# Mutations at the interface between a minibinder and a GFA family protein

The target is a GFA family protein from Pseudomonadota, possibly one domain of it. Its binding site is a largely hydrophobic patch of strands, bordered by charged and polar side chains.

Target sequence: MPHTHHGACQCGTVRFEISGAFDCFFLCHCARCRKDTGSAHAANLFSTTATITWASGQDNITTYKVPNTRHEKSFCRTCGSAVPGLQMDGALLVVPAGSLDSAIDIRPNAHICCADRAGWDSNLQDVPSMDGLPG

Starting binder, 65 residues: GLSEETKKDIRFAKVLIYLEIIEHPEKYPKDEEAKELAKIILEKDQIFPEAKKFAEDYAERIKNQ

Co-folded model of the target and the binder:
Amino acid sequence: MPHTHHGACQCGTVRFEISGAFDCFFLCHCARCRKDTGSAHAANLFSTTATITWASGQDNITTYKVPNTRHEKSFCRTCGSAVPGLQMDGALLVVPAGSLDSAIDIRPNAHICCADRAGWDSNLQDVPSMDGLPG
Amino acid sequence: GLSEETKKDIRFAKVLIYLEIIEHPEKYPKDEEAKELAKIILEKDQIFPEAKKFAEDYAERIKNQ
Repeated sequence: MPHTHHGACQCGTVRFEISGAFDCFFLCHCARCRKDTGSAHAANLFSTTATITWASGQDNITTYKVPNTRHEKSFCRTCGSAVPGLQMDGALLVVPAGSLDSAIDIRPNAHICCADRAGWDSNLQDVPSMDGLPG
Repeated sequence: GLSEETKKDIRFAKVLIYLEIIEHPEKYPKDEEAKELAKIILEKDQIFPEAKKFAEDYAERIKNQ
């Protein structure tokens, strides 16, 4: 039914709306995505048909292109939060799942690039879970 | 006409093609050549069957995970 999602960077300078459907949702464990996020994997939604409207702060976005790849990282230059970007000359909308404030009604399709998984990332499901901070 | 399910599979395949190009530039031409390849894949039936096969194989692997 509705295909509208809203998101923002942490400081609120960059705000956006996504109109349309996401085609897939991947958790990518490659070395570039680990560097990009400082974490085990990136979590991105992808669309070839959805459009993005910048409600504010588009001019506060910095994009870094990883050398010798076509991978790009877009982020708010004030707070560092990852924000959506258009790759492949606008053909591919890439949306960090964590940048969305709206509920995401699809689940990740797969973990990808697991051959590059960080050593500490193995068997994370076996690590104890706590509802709050330790202690 | 294609079914809505088939249309979704095609869009999924397009994303996989773009991700392959993004992640493995050494296998594919530089920016302008990669754009032309993506255009050919999206617009030409002869190249699209290979991309469709890739997407179908991927979908089958997902079902078995």

All structures and binding effects described here come from computation, and none is measured.

The binder's first helix lays Phe12, Val15, Leu16 and Leu19 over a patch formed by target Cys24, Phe26, Phe46 and Leu92. Binder Tyr18, Ile21 and Ile22 gather around target Met88. At the margins, binder Arg11, Glu23 and Lys35 form salt bridges with target Asp23, Arg32 and Asp89, respectively.

Every mutation is in the binder. Each variant is made from, and compared with, the best design so far, called the working design.

## The first helix and position 58

Variant 1 combines K14N, V15I and Y58F. Binder Lys14 touches target Thr48, Val15 sits against target Cys24, Phe46 and Leu92, and Tyr58, in the third helix, has no stable contact. Computed binding is essentially unchanged. Asn14 leaves target Thr48, Ile15 adds target Asp23 and Thr48, and Phe58 reaches target Phe26 and Ala110. Position 15 appears to tolerate a slightly larger aliphatic side chain, but the starting design stays.

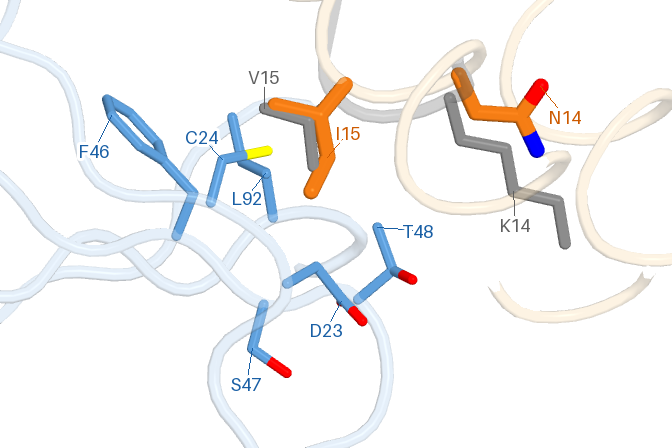
V15I and K14N near target Asp23, Cys24, Phe46, Thr48 and Leu92, with old side chains gray, new ones orange and target residues blue. Dashes in these pictures mark polar contacts in a single prediction; some don't hold up in repeat predictions, and the text doesn't count them.

Variant 2 changes only the noncontacting Tyr58, through Y58M. By the model, it is about as likely to bind, and it is not kept. Met58 also stays off the target, which may explain the indifference.

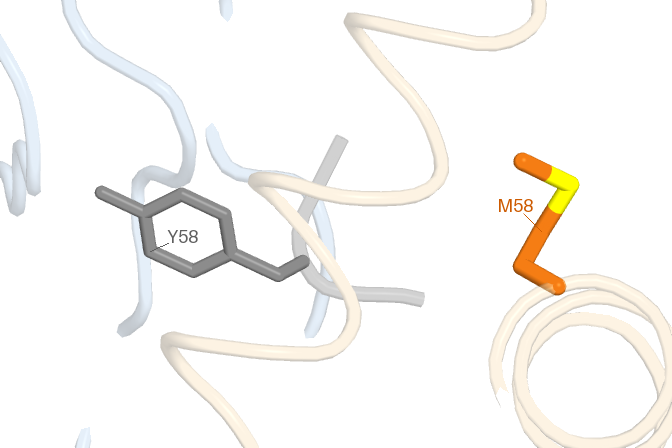
Y58M, with the old binder laid onto the new pose and no target residue close enough to draw.

Variant 3 joins Y58M with L19F and I22D. Binder Leu19 lies on target Phe26 and Phe46, while Ile22 touches target Arg70, His71, Gln87 and Met88 and shares a backbone hydrogen bond with Arg70. The variant underperforms in silico and cannot be placed reliably on the target. Burying a carboxylate at 22 or crowding position 19 could be responsible.

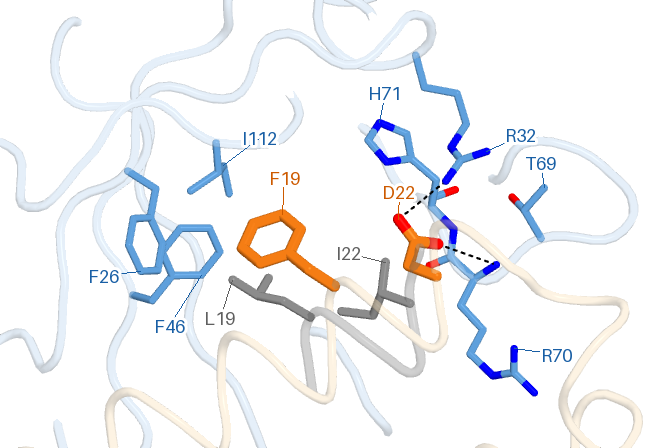
I22D and L19F near target Phe26, Phe46, Arg70 and His71.

Variant 4 carries R11Y, V15R, D31M and Y58V. Binder Arg11 pairs with target Asp23 and Val15 occupies the hydrophobic patch, whereas Asp31 and Tyr58 have no steady partners. Computed binding goes down sharply. No dependable pose shows why, but a long, charged arginine probably suits the patch poorly, and tyrosine cannot keep the salt bridge.

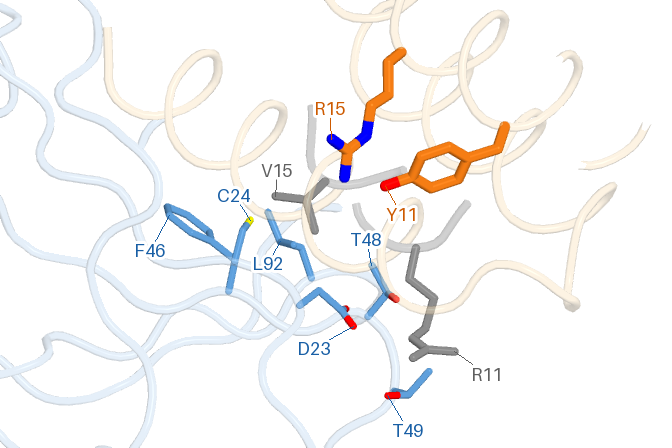
V15R and R11Y, laid onto the earlier design's pose, near target Asp23, Cys24, Phe46 and Leu92.

Variant 5 introduces V15N, Y18L and L19M. Binder Val15 and Leu19 share target Phe46, and Tyr18 touches target Thr48, Met88, Ala91 and Leu92. The set is predicted to weaken binding greatly, and its contacts are uncertain. A polar amide at 15 is a plausible cause, although the three effects cannot be separated.

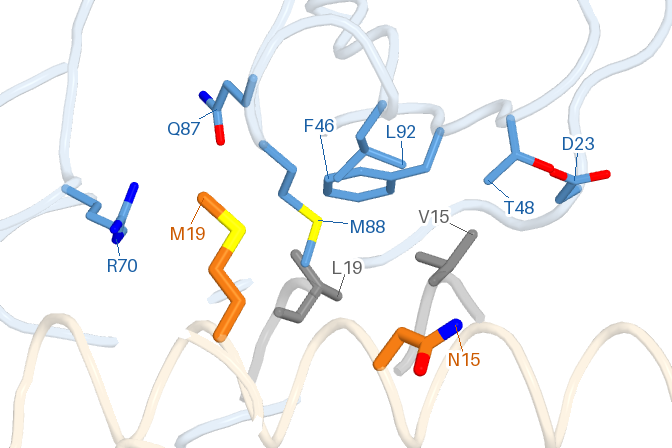
L19M and V15N near target Phe46, Thr48, Met88 and Leu92.

## Around target Met88, Asp89 and Cys24

Variant 6 applies Y18R, E23D and K35N, replacing the ring beside target Met88 and the partners of target Arg32 and Asp89. It is less likely to bind, by the model. Its placement is unresolved, but charge on a nonpolar surface and disrupted salt bridges could both contribute.

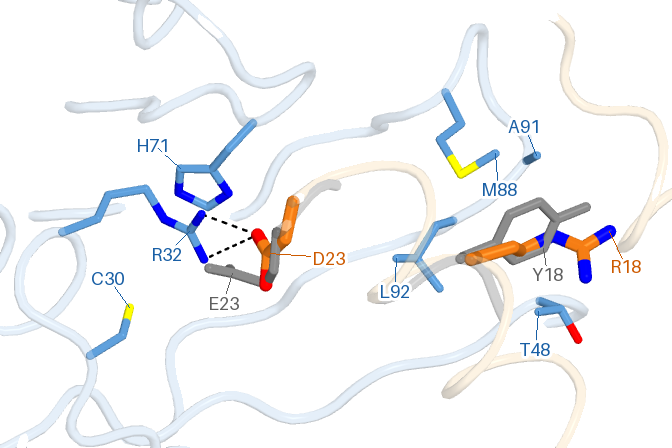
Y18R and E23D near target Arg32, Thr48, Met88 and Leu92.

Variant 7 makes the single mutation Y18I, where tyrosine spans target Thr48, Met88, Ala91 and Leu92. Computed binding goes up, and this becomes the working design. Ile18 retains only target Leu92, but binder Ile21 and Tyr28 gain backbone hydrogen bonds to target Arg70, and binder Lys35 meets target Met88 as Ile21 leaves it. The compact side chain may let the binder settle more favorably.

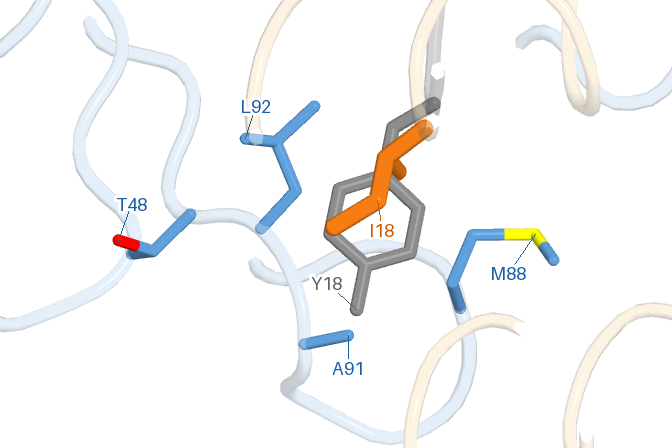
Y18I near target Thr48, Met88, Ala91 and Leu92.

Variant 8 combines F12K, E20Y and K35Y. Binder Phe12 now touches target Cys24, Phe26 and Asn109, Glu20 has no partner, and Lys35 touches target Met88 while pairing with target Asp89. The variant outperforms in silico, and all three mutations are carried forward. Lys12 keeps only Cys24, and Tyr35 lies against Met88 and Asp89 without a salt bridge. Binder Ile18 and Ile21 also reach Met88, and binder Ile62 gains a backbone hydrogen bond with target Cys113. Better enclosure of the methionine may help, though no single mutation can be credited.

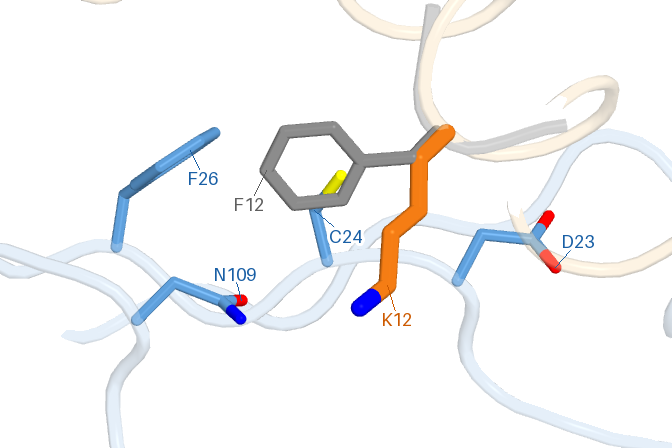
F12K near target Asp23, Cys24, Phe26 and Asn109.

## The second helix and its surroundings

Variant 9 places I41L in the second helix and Q46L in the following loop, where neither original residue contacts the target. The pair is predicted to strengthen binding and joins the working design. Neither leucine reaches the target, and binder Ile62 and Lys63 lose contacts, including the bond to target Cys113. The contacts do not explain the gain.

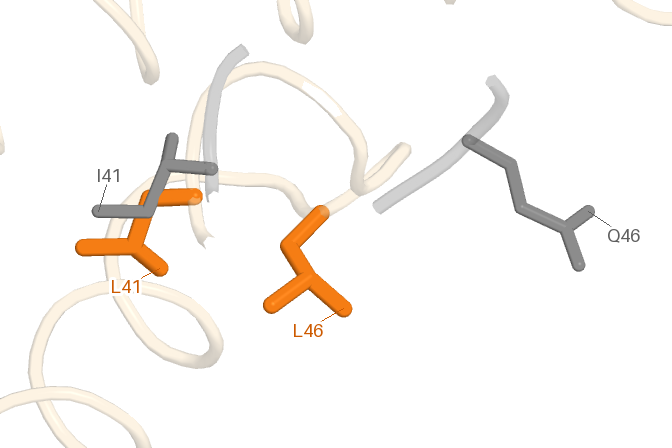
I41L and Q46L, with no target residue close enough to draw.

Variant 10 carries R11L, D31E, A34E and K39R. Binder Arg11 pairs with target Asp23, and Asp31 by now bridges target Lys65 and Arg70. Binder Ala34 grazes target Arg70 and Met88, while Lys39 has no stable partner. Computed binding falls steeply. Leu11 still touches Asp23 but cannot pair with its charge, and the other three new residues make no steady contact. Losing salt bridges at two sites is the likely cost.

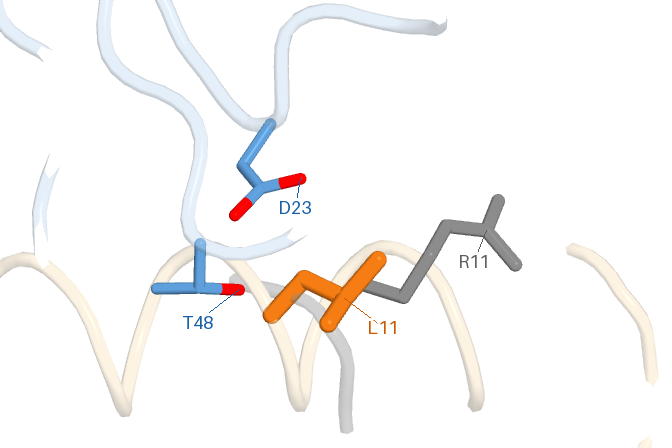
R11L near target Asp23 and Thr48.

Variant 11 restores two starting residues with I18Y and Y35K. Binder Ile18 currently touches target Met88, Ala91 and Leu92, and Tyr35 touches target Met88 and Asp89. By the model, this variant is far less likely to bind. The Asp89 salt bridge returns and Tyr18 reaches target Thr48, but binder Leu42 loses Thr48 and Ala91. The bulky ring may displace the second helix from that surface.

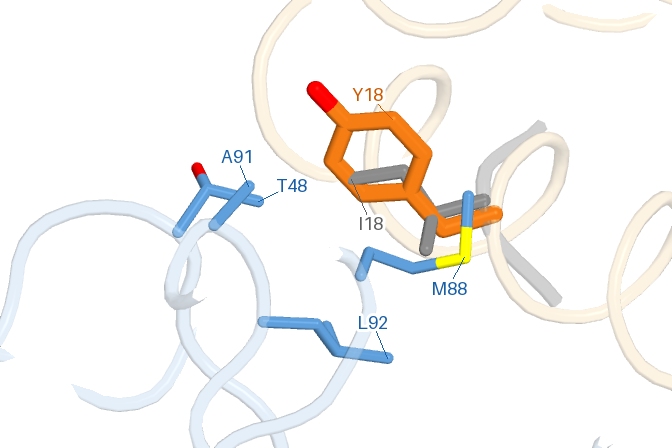
I18Y near target Thr48, Met88, Ala91 and Leu92.

Variant 12 introduces K27L, E33D, E43K and F48Y at positions without steady target contacts, from the first loop to the third helix. Computed binding rises, making this the working design. The new residues also stay off the target, so contacts offer no explanation. An effect on the binder's own fold is possible.

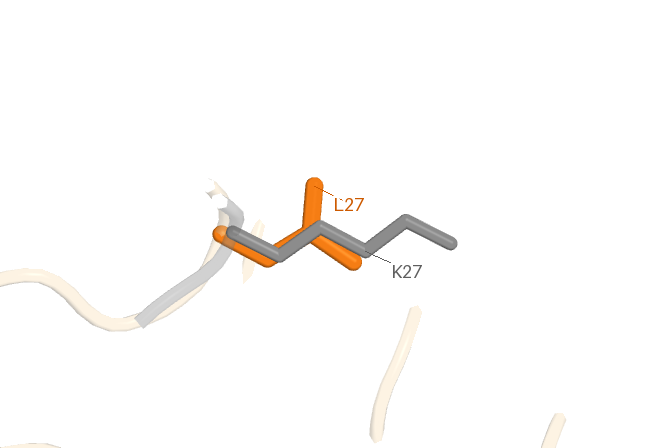
K27L, with no target residue close enough to draw.

## Target Arg70 and the neighboring strands

Variant 13 combines K12Y, L19V, I21S and K30D. Binder Lys12 touches target Cys24, Leu19 covers target Phe26 and Phe46, Ile21 meets target Met88, and Lys30 has a backbone hydrogen bond to target Arg70. It underperforms in silico by a wide margin. Tyr12 adds target Asn109, and both Ser21 and Asp30 have backbone hydrogen bonds to Arg70. However, Val19 loses Phe26 and Ser21 loses Met88, suggesting that the smaller side chains give up valuable hydrophobic packing.

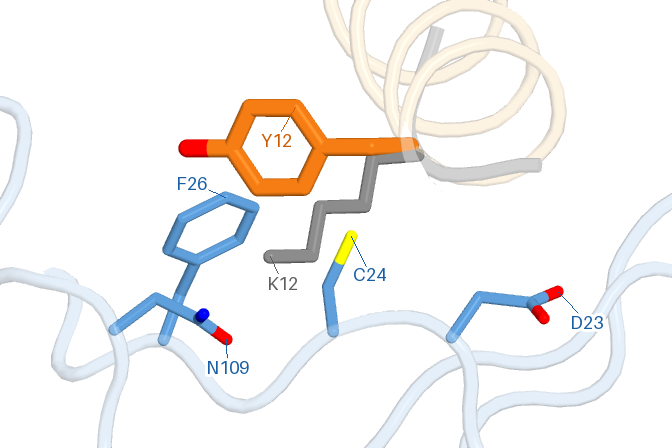
K12Y near target Asp23, Cys24, Phe26 and Asn109.

Variant 14 makes only K30S, at the loop residue hydrogen-bonded to target Arg70. Computed binding holds about level, so Lys30 stays. Serine preserves the backbone bond, which apparently does not require a lysine side chain.

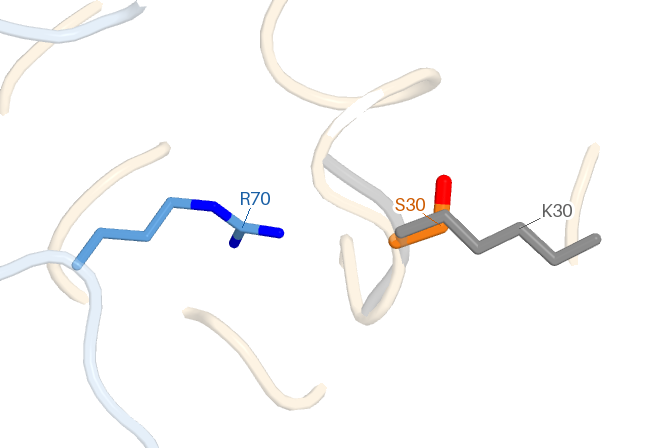
K30S beside target Arg70.

Variant 15 makes only D31N, at the aspartate that pairs with target Lys65 and Arg70. This mutation is predicted to weaken binding severely. Asn31 forms a hydrogen bond with Arg70 but neither salt bridge. Because the two side chains are nearly the same size, the negative charge is probably what matters.

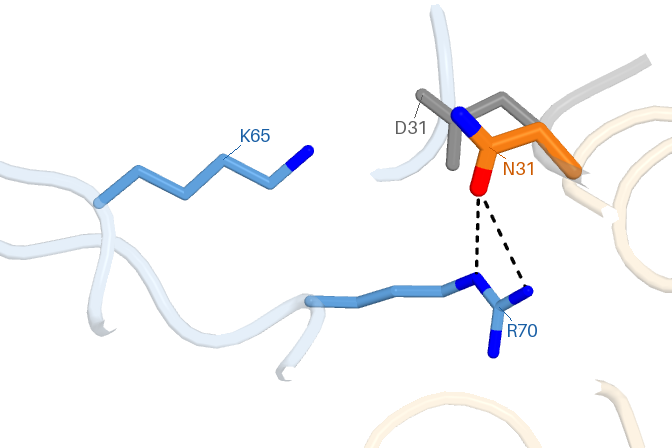
D31N beside target Lys65 and Arg70.

Variant 16 carries K14S, I22V and K30Q. Binder Lys14 brushes target Thr48, Ile22 rests on target Arg70 and Met88, and Lys30 bonds to Arg70. The model finds it much less likely to bind and gives no trustworthy pose. Since positions 14 and 30 tolerate other polar residues, shortening Ile22 is the leading suspect, though it is not isolated.

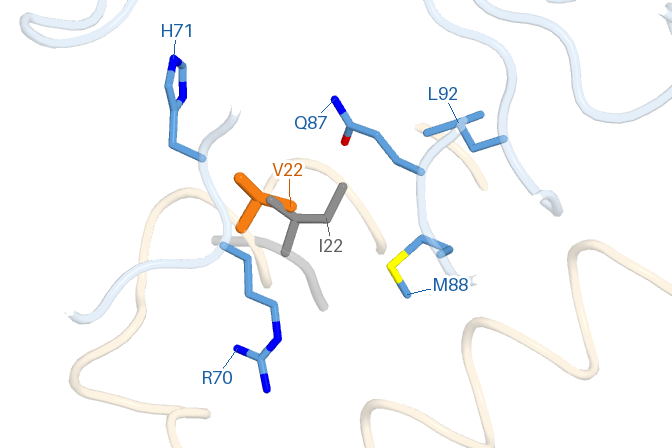
I22V near target Arg70, His71, Gln87 and Met88.

Variant 17 applies L16M, I22Y and K30W. Binder Leu16 touches target Phe26, Ile22 touches target Arg70 and Met88, and Lys30 bonds to Arg70. Computed binding drops markedly. Met16 keeps Phe26 and Tyr22 adds a hydrogen bond to target Gln87, but Trp30 loses the backbone bond and only skims Arg70. The two large rings may fit poorly around that arginine.

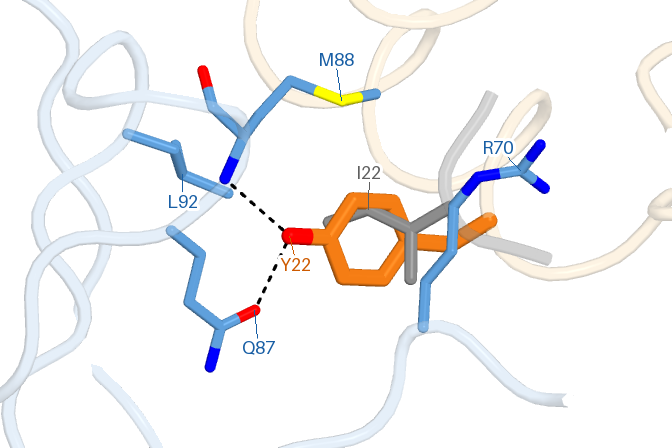
I22Y near target Arg70, Gln87, Met88 and Leu92.

## The complete interface

The best design is variant 12, which carries F12K, Y18I, E20Y, K27L, E33D, K35Y, I41L, E43K, Q46L and F48Y. It far outperforms the starting design in silico, and its interface is predicted with confidence.

Final binder sequence: GLSEETKKDIRKAKVLIILYIIEHPELYPKDEDAYELAKILLKKDLIYPEAKKFAEDYAERIKNQ

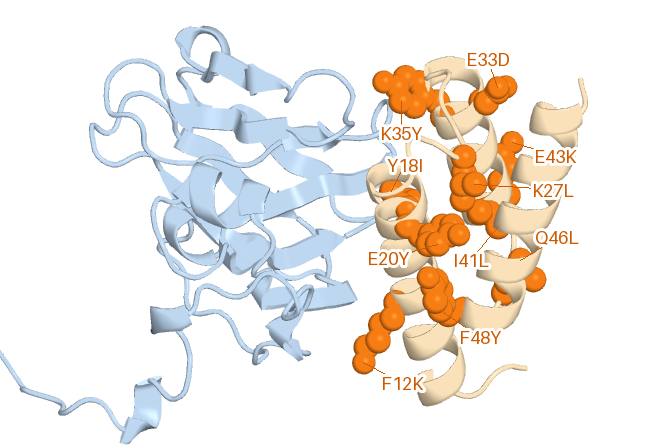
The final complex, with the target pale blue, the binder pale orange and side chains that differ from the start as orange spheres.

The predictions favor an aliphatic face on the binder's first helix. Val15, Leu16 and Leu19 cover the patch around target Phe26 and Phe46, with isoleucine also tolerated at 15. Binder Ile18, Ile21 and Ile22 surround target Met88, and isoleucine is preferred to tyrosine at 18. From the second helix, Tyr35 adds to that packing and Leu42 covers target Thr48 and Ala91.

At the rim, the clearest predicted need is aspartate at binder position 31, facing target Lys65 and Arg70. The best design also pairs binder Arg11, Glu23 and Lys39 with target Asp23, Arg32 and Asp89, and holds target Arg70 through backbone hydrogen bonds at binder positions 28 and 30.

The predictions argue against neutralizing Asp31. With less certainty, because these mutations come in groups, they also disfavor polar or charged residues on the aliphatic face, smaller side chains at 19, 21 or 22, large rings at 22 and 30, and loss of the positive charge at 11.